A binder for this site on the bleomycin resistance protein from Alphaproteobacteria faces a familiar chemical problem. The surface is largely helical and mixes charged side chains with nonpolar ones. Covering nonpolar atoms is generally favorable, but taking water away from a charge has a cost that new interactions must repay.

Target sequence: MADPADIAVLPVLPSLDLAETKAFYTEKLGLSEVVHEDGTYLILRRPGIELHFWLTDDRGLCENTSIYIRGGGIDALHAEFSMRGIVHERGFEVREWNMKEFYVYDPHGNLLRFGRIPGEEAE

Starting sequence of the 90-residue minibinder: QSIEERTEEAFNIAAEEVERIEAEGGEGAKKELEKAFNDLRRVFLDALTELRDKEGKDVNKLVEALGKAASEMSLEDYEEVKNEIKEAAQ

Folding the sequences together gives this model.
Amino acid sequence: MADPADIAVLPVLPSLDLAETKAFYTEKLGLSEVVHEDGTYLILRRPGIELHFWLTDDRGLCENTSIYIRGGGIDALHAEFSMRGIVHERGFEVREWNMKEFYVYDPHGNLLRFGRIPGEEAE
Amino acid sequence: QSIEERTEEAFNIAAEEVERIEAEGGEGAKKELEKAFNDLRRVFLDALTELRDKEGKDVNKLVEALGKAASEMSLEDYEEVKNEIKEAAQ
Repeated sequence: MADPADIAVLPVLPSLDLAETKAFYTEKLGLSEVVHEDGTYLILRRPGIELHFWLTDDRGLCENTSIYIRGGGIDALHAEFSMRGIVHERGFEVREWNMKEFYVYDPHGNLLRFGRIPGEEAE
Repeated sequence: QSIEERTEEAFNIAAEEVERIEAEGGEGAKKELEKAFNDLRRVFLDALTELRDKEGKDVNKLVEALGKAASEMSLEDYEEVKNEIKEAAQ
């Protein structure tokens, strides 16, 4: 269980359509816990990942927002997301900045980057 | 239908399909085998994610094993995953 004194940094991502965002993140990324939902704000969660979403009509915000998800546990996420068909065609490779990375775009253009140190493996 | 029943049924369907494809042979056999295993992997992934999301089970190693390319896993490998899923569901 998380210690109630712990501090977390949580992404807040723009969304053009919260219902579409909810469907994608729950069905494809497995954030199946709906923590909060109203007409302008959405909070979705799975073990280890919590994301907030705010409603906007500005596609440029979505297309220029990205987050970085880091850790050895991303190998399991890669397997899951590959089987669901959402991993970007660039694959899961060590990049020139010496991180092994794969990528997922959400329906509105937000970029989710998943990375770990090469040689660091899922436990 | 329980996770255990769906998992067992999917494996049995795939096992029967593999047996049929191997007995018939022919020019489409590789693609047919790939489809049978992809269908099985899809059912197993859904079962594993349900165990993770609704029961809090730690399934990461099984999800990683399932993510291997179809050409790298045999029916015996899938049977091992099936048994692990059923054990986790108990």

All structures and outcomes here are predictions from models, and none has been checked by experiment. Each candidate is made from, and compared with, the parent, meaning the best design so far. The first parent is the starting design, which has no reliably predicted position on the target.

## Candidate 1

What happens when binder helix 2 receives L45E and D53S?

Prediction: The candidate underperforms the parent in silico. One mutation adds a negative charge and the other removes one. Neither design docks convincingly, so contacts cannot explain the result, and the parent stays.

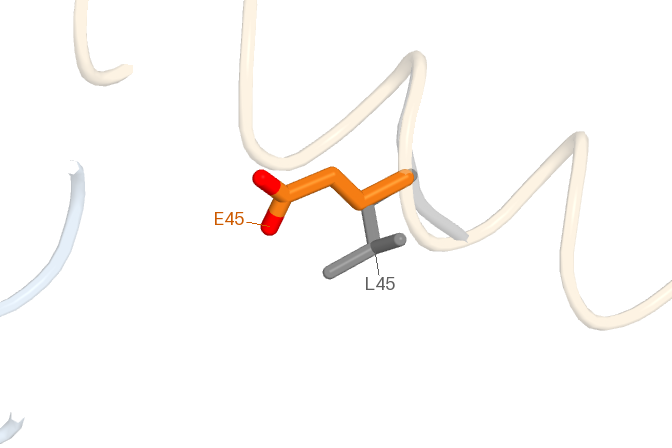
L45E, with the old side chain gray and the new one orange; target residues, blue in these close-ups, are too distant to appear here. These views use one predicted model apiece and draw its polar contacts as dashes; the text goes by what most predictions agree on, which may be fewer bonds.

## Candidate 2

How does the binder fare with R52K in helix 2 and G67A in helix 3?

Prediction: It underperforms in silico. Lysine keeps the positive charge and alanine usually favors a helix, yet the pose remains uncertain. The two effects cannot be separated.

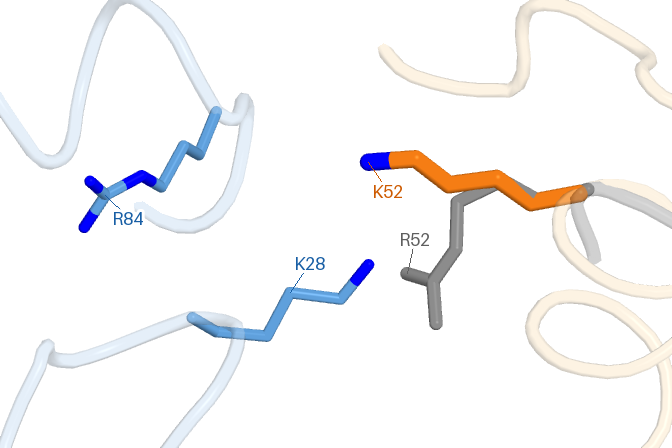
R52K, shown with target K28 and R84.

## Candidate 3

What is the effect of L45Y alone?

Prediction: Tyrosine underperforms leucine in silico. A branched aliphatic side chain becomes a larger ring with a hydroxyl, but there is no dependable interface in which to judge its fit.

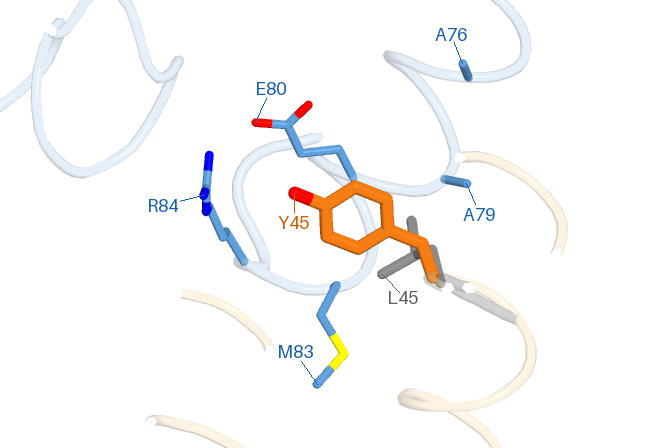
L45Y, shown with target A76, A79, E80, M83 and R84.

## Candidate 4

How does L45F, a ring without the hydroxyl, compare with the parent?

Prediction: It also underperforms in silico, and its placement is unresolved. Tyrosine's hydroxyl is therefore unlikely to be the whole difficulty; ring size or shape may matter.

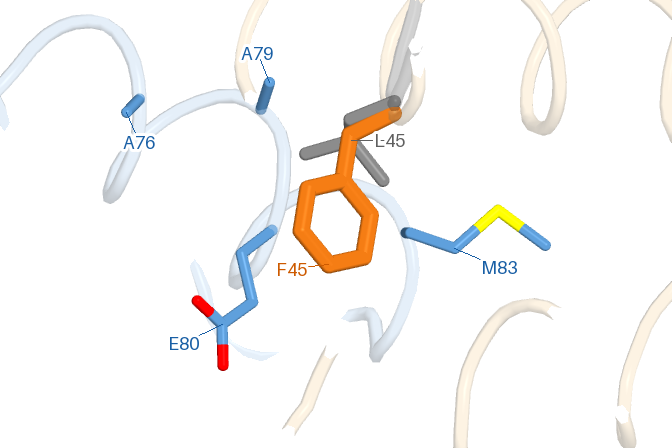
L45F, shown with target A76, A79, E80 and M83.

## Candidate 5

What follows from L66I in binder helix 3?

Prediction: In silico, this candidate underperforms. Isoleucine branches nearer the backbone, which helices tend to tolerate less well. Without a trustworthy pose, that is only a possible cause.

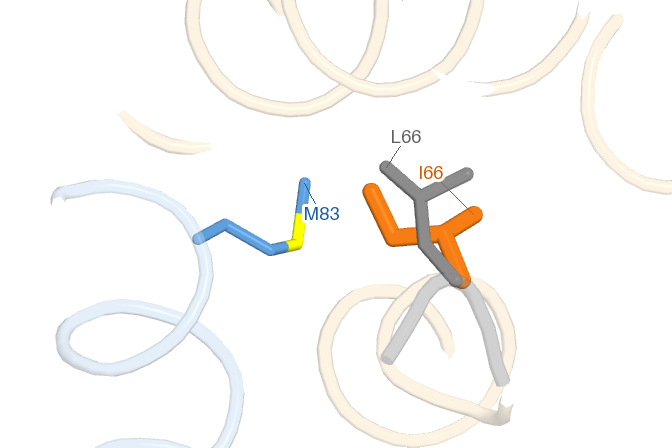
L66I, shown with target M83.

## Candidate 6

What does E64F do in binder helix 3?

Prediction: The mutation underperforms in silico. Trading a negative charge for a bulky aromatic ring leaves the docking unsettled, with no reliable contacts to interpret.

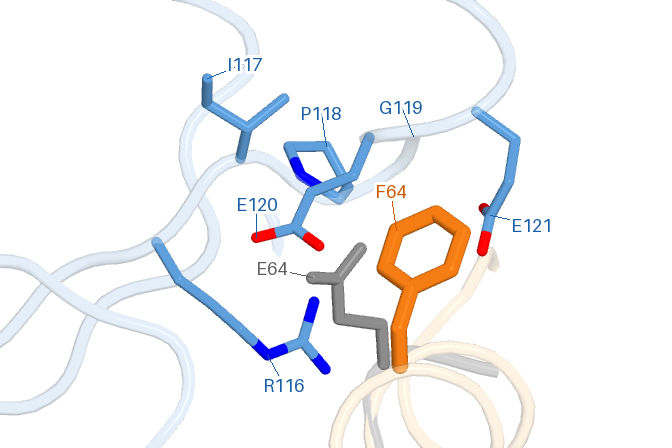
E64F, shown with the target stretch from R116 to E121.

## Candidate 7

How does the binder respond to R52W?

Prediction: Tryptophan underperforms arginine in silico. A flexible, positive side chain gives way to a broad, neutral ring, and the uncertain poses do not reveal which difference matters.

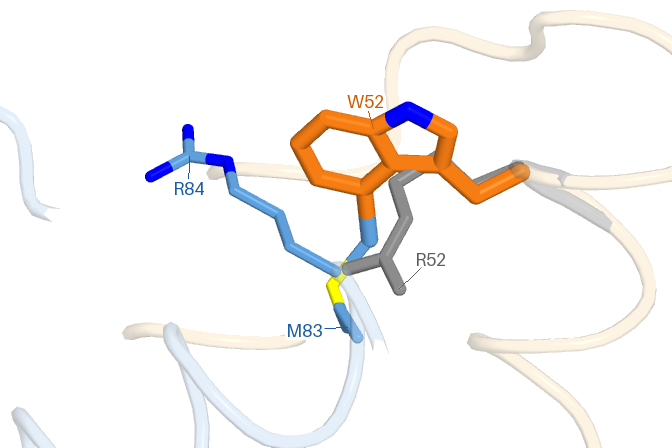
R52W, shown with target M83 and R84.

## Candidate 8

What comes of D46P in binder helix 2?

Prediction: The candidate underperforms in silico and still lacks a clear placement. Proline cannot donate the backbone hydrogen bond that a helix uses, so it may distort helix 2.

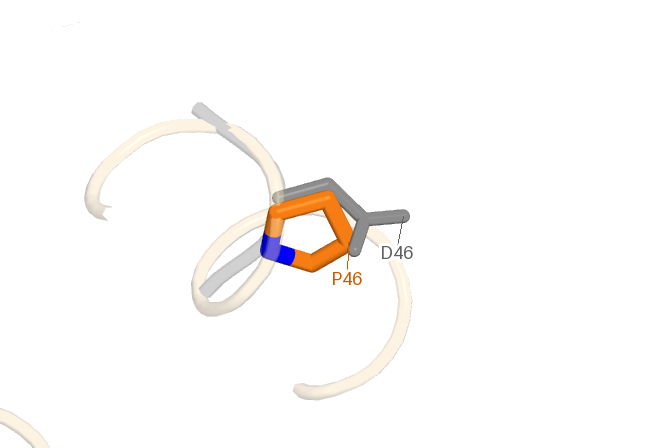
D46P, with no target residue near enough to draw.

## Candidate 9

How do L45I and R52E perform together?

Prediction: The pair underperforms in silico. It moves a side-chain branch and reverses a charge in binder helix 2. No credible pose emerges, and neither mutation can be singled out.

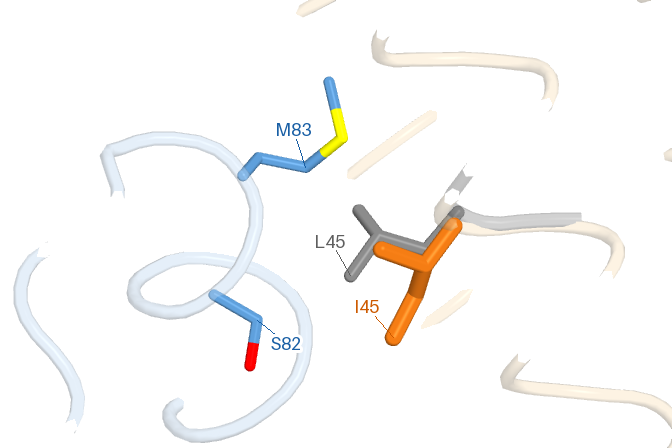
L45I, shown with target S82 and M83.

## Candidate 10

What if the binder carries L45Q?

Prediction: Glutamine underperforms leucine in silico. It suits helices but replaces a hydrocarbon tip with a polar amide. Losing nonpolar surface may be the cost, though no firm contacts confirm this.

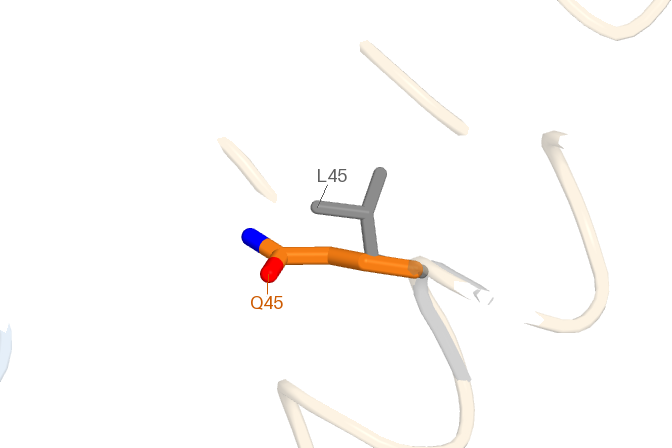
L45Q, with no target residue within drawing distance.

## Candidate 11

Where does D53Y, in binder helix 2, leave the design?

Prediction: It underperforms in silico. Exchanging a short acid for an aromatic ring produces no definite pose to explain the result. The starting design is still the parent.

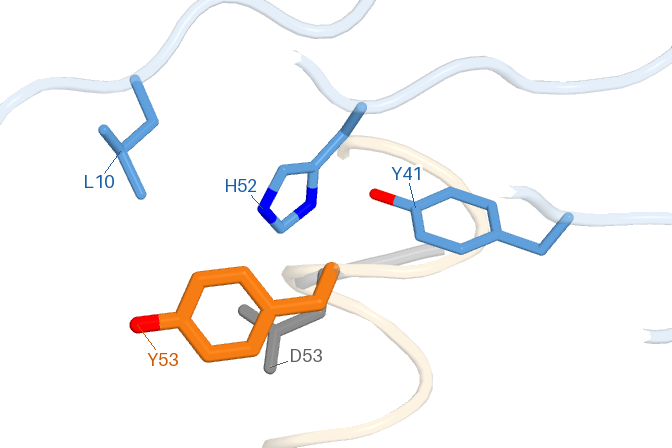
D53Y, shown with target L10, Y41 and H52.

## Candidate 12

What is the effect of E64V in binder helix 3?

Prediction: This candidate outperforms the parent in silico. The binder now takes a defined position, with its V64 resting against A76 in a target helix. A compact nonpolar side chain plausibly suits alanine's methyl group, whereas glutamate might be repelled by neighboring target D75. Since phenylalanine underperforms at the same position, size or shape seems to matter as well as hydrophobicity. E64V is carried forward.

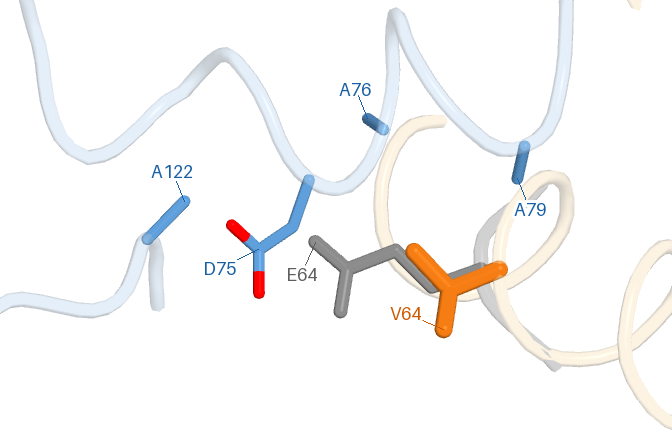
E64V, shown with target D75, A76, A79 and A122.

## Candidate 13

How does R42M in binder helix 2 compare with this parent?

Prediction: Methionine outperforms arginine in silico. Binder R42 has no consistent contact with the target, while M42 grazes target M83 and R84. Contact this light may not explain the whole gain; removing a positive charge near R84 could also help. R42M joins E64V in the parent.

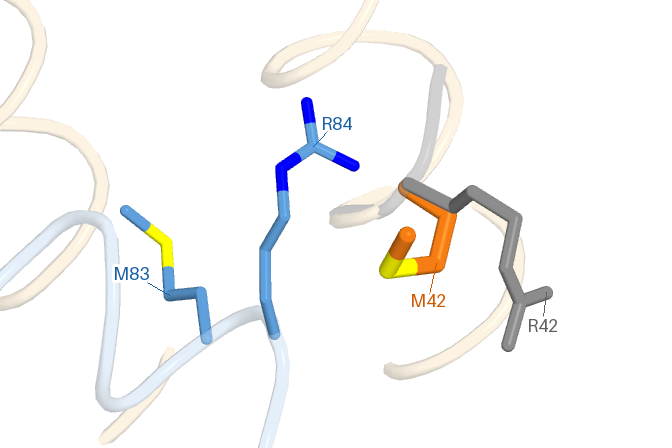
R42M, shown with target M83 and R84.

## Candidate 14

What happens with R41G in binder helix 2 and A70E in helix 3?

Prediction: The pair outperforms the parent in silico by a wide margin. Binder R41 lies against target M83, which G41 only brushes. Binder A70 has no lasting target contact, but E70 packs against M83, presumably through the nonpolar stem of its side chain.

The interface also shifts elsewhere. Binder N38 gains a hydrogen bond to the backbone of target M83, and binder M42 now sits firmly against M83 and R84. In exchange, target R84 loses its packing with binder L45 and its hydrogen bond with binder T49, and the salt bridge between binder R52 and target E80 disappears. Removing the long arginine may let both helices settle around M83, but neither mutation is tried alone, so the credit belongs to the pair. Both are kept.

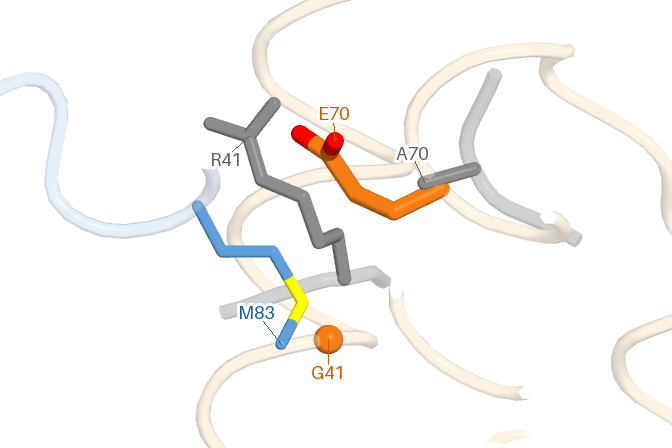
R41G and A70E, shown with target M83.

## Candidate 15

What does R52M do in binder helix 2?

Prediction: It underperforms heavily in silico. In the parent, R52 leans on P47 in a target loop and lies close to the like-charged target R46. Methionine would remove that repulsion, yet the candidate can no longer be placed reliably. Arginine's reach or polar tip may be worth more than the repulsion costs, although the contacts do not account for so large a drop. R52 stays.

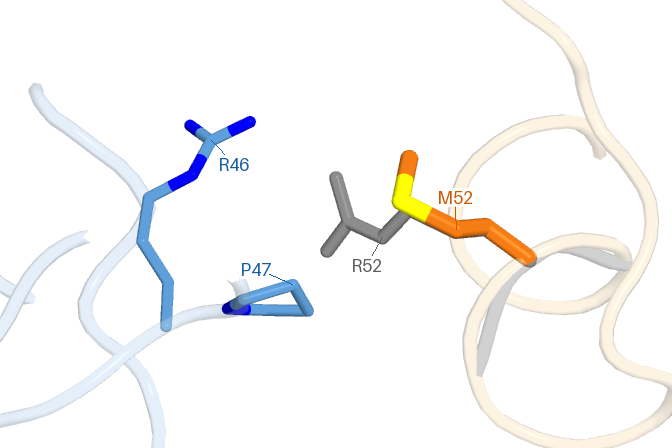
R52M, shown with target R46 and P47.

## Candidate 16

How does the binder fare with L45K and L66F?

Prediction: In silico, it underperforms the parent by far. Binder L45 packs against target E80 and M83, and binder L66 against M83; with both replaced, the pose becomes uncertain. Lysine may put a charge where nonpolar packing is needed, and phenylalanine may crowd M83. Either or both could be responsible, and neither is kept.

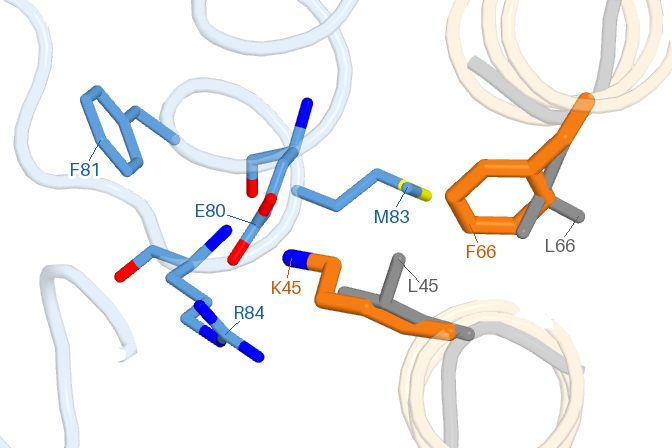
L45K and L66F, shown with target E80, F81, M83 and R84.

## Candidate 17

What follows from L45V alone?

Prediction: Valine greatly underperforms leucine in silico. The parent's L45 spans target E80 and M83, whereas this candidate has no well-defined docking. Valine is nonpolar but shorter, and may not reach them. Because larger and more polar replacements also underperform in the starting design, leucine's particular shape and chemistry appear to matter. L45 stays.

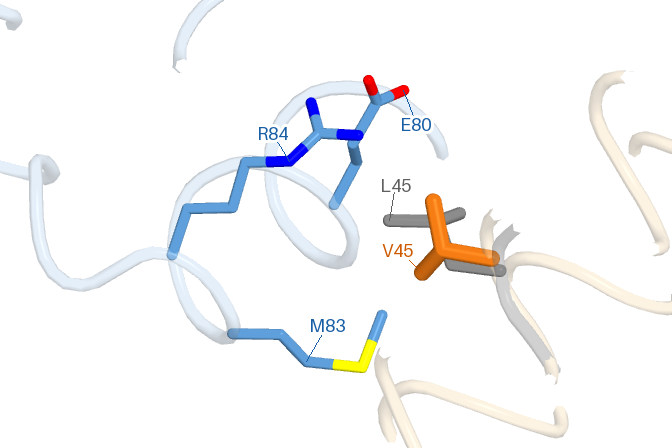
L45V, shown with target E80, M83 and R84.

## What the target asks of a binder

The best design overall is candidate 14, which carries R41G, R42M, E64V and A70E. It far outperforms the starting design in silico, and its interface is predicted with confidence.

Final sequence: QSIEERTEEAFNIAAEEVERIEAEGGEGAKKELEKAFNDLGMVFLDALTELRDKEGKDVNKLVVALGKAESEMSLEDYEEVKNEIKEAAQ

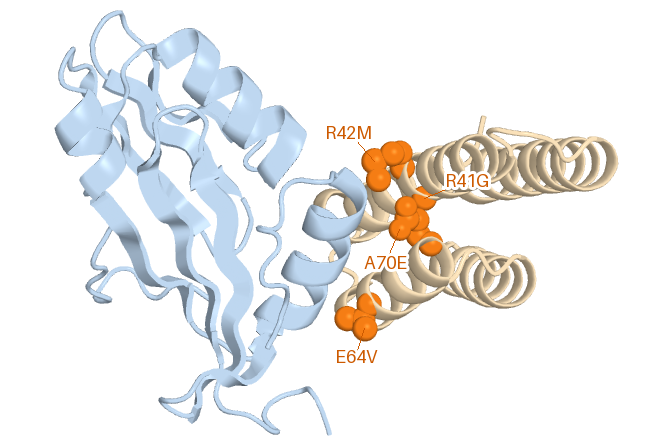
The whole final complex, with the target pale blue, the binder pale orange and side chains that differ from the start as orange spheres.

The predictions favor a binder that surrounds target M83 from two helices. Helix 2 supplies a flexible, nonpolar M42, which also meets target R84, and L45, which also meets target E80. Its N38 adds a hydrogen bond to the M83 backbone. Helix 3 contributes the aliphatic L66 and the long side chain of E70, the latter favored in combination with glycine at binder position 41.

A second patch centers on target A76, which is covered by binder N60, V63 and V64, with V64 also reaching target D75. Of these three positions only 64 is varied, and there compact, nonpolar valine is preferred to glutamate or phenylalanine. Beside target P47, the predictions favor keeping arginine at binder position 52 despite the nearby positive charge.

They argue against proline at binder position 46 and against replacing L45, R52 or L66, even with a similar side chain. The evidence is strongest for L45 and R52, where a single mutation is enough to lose a well-defined modelled interface.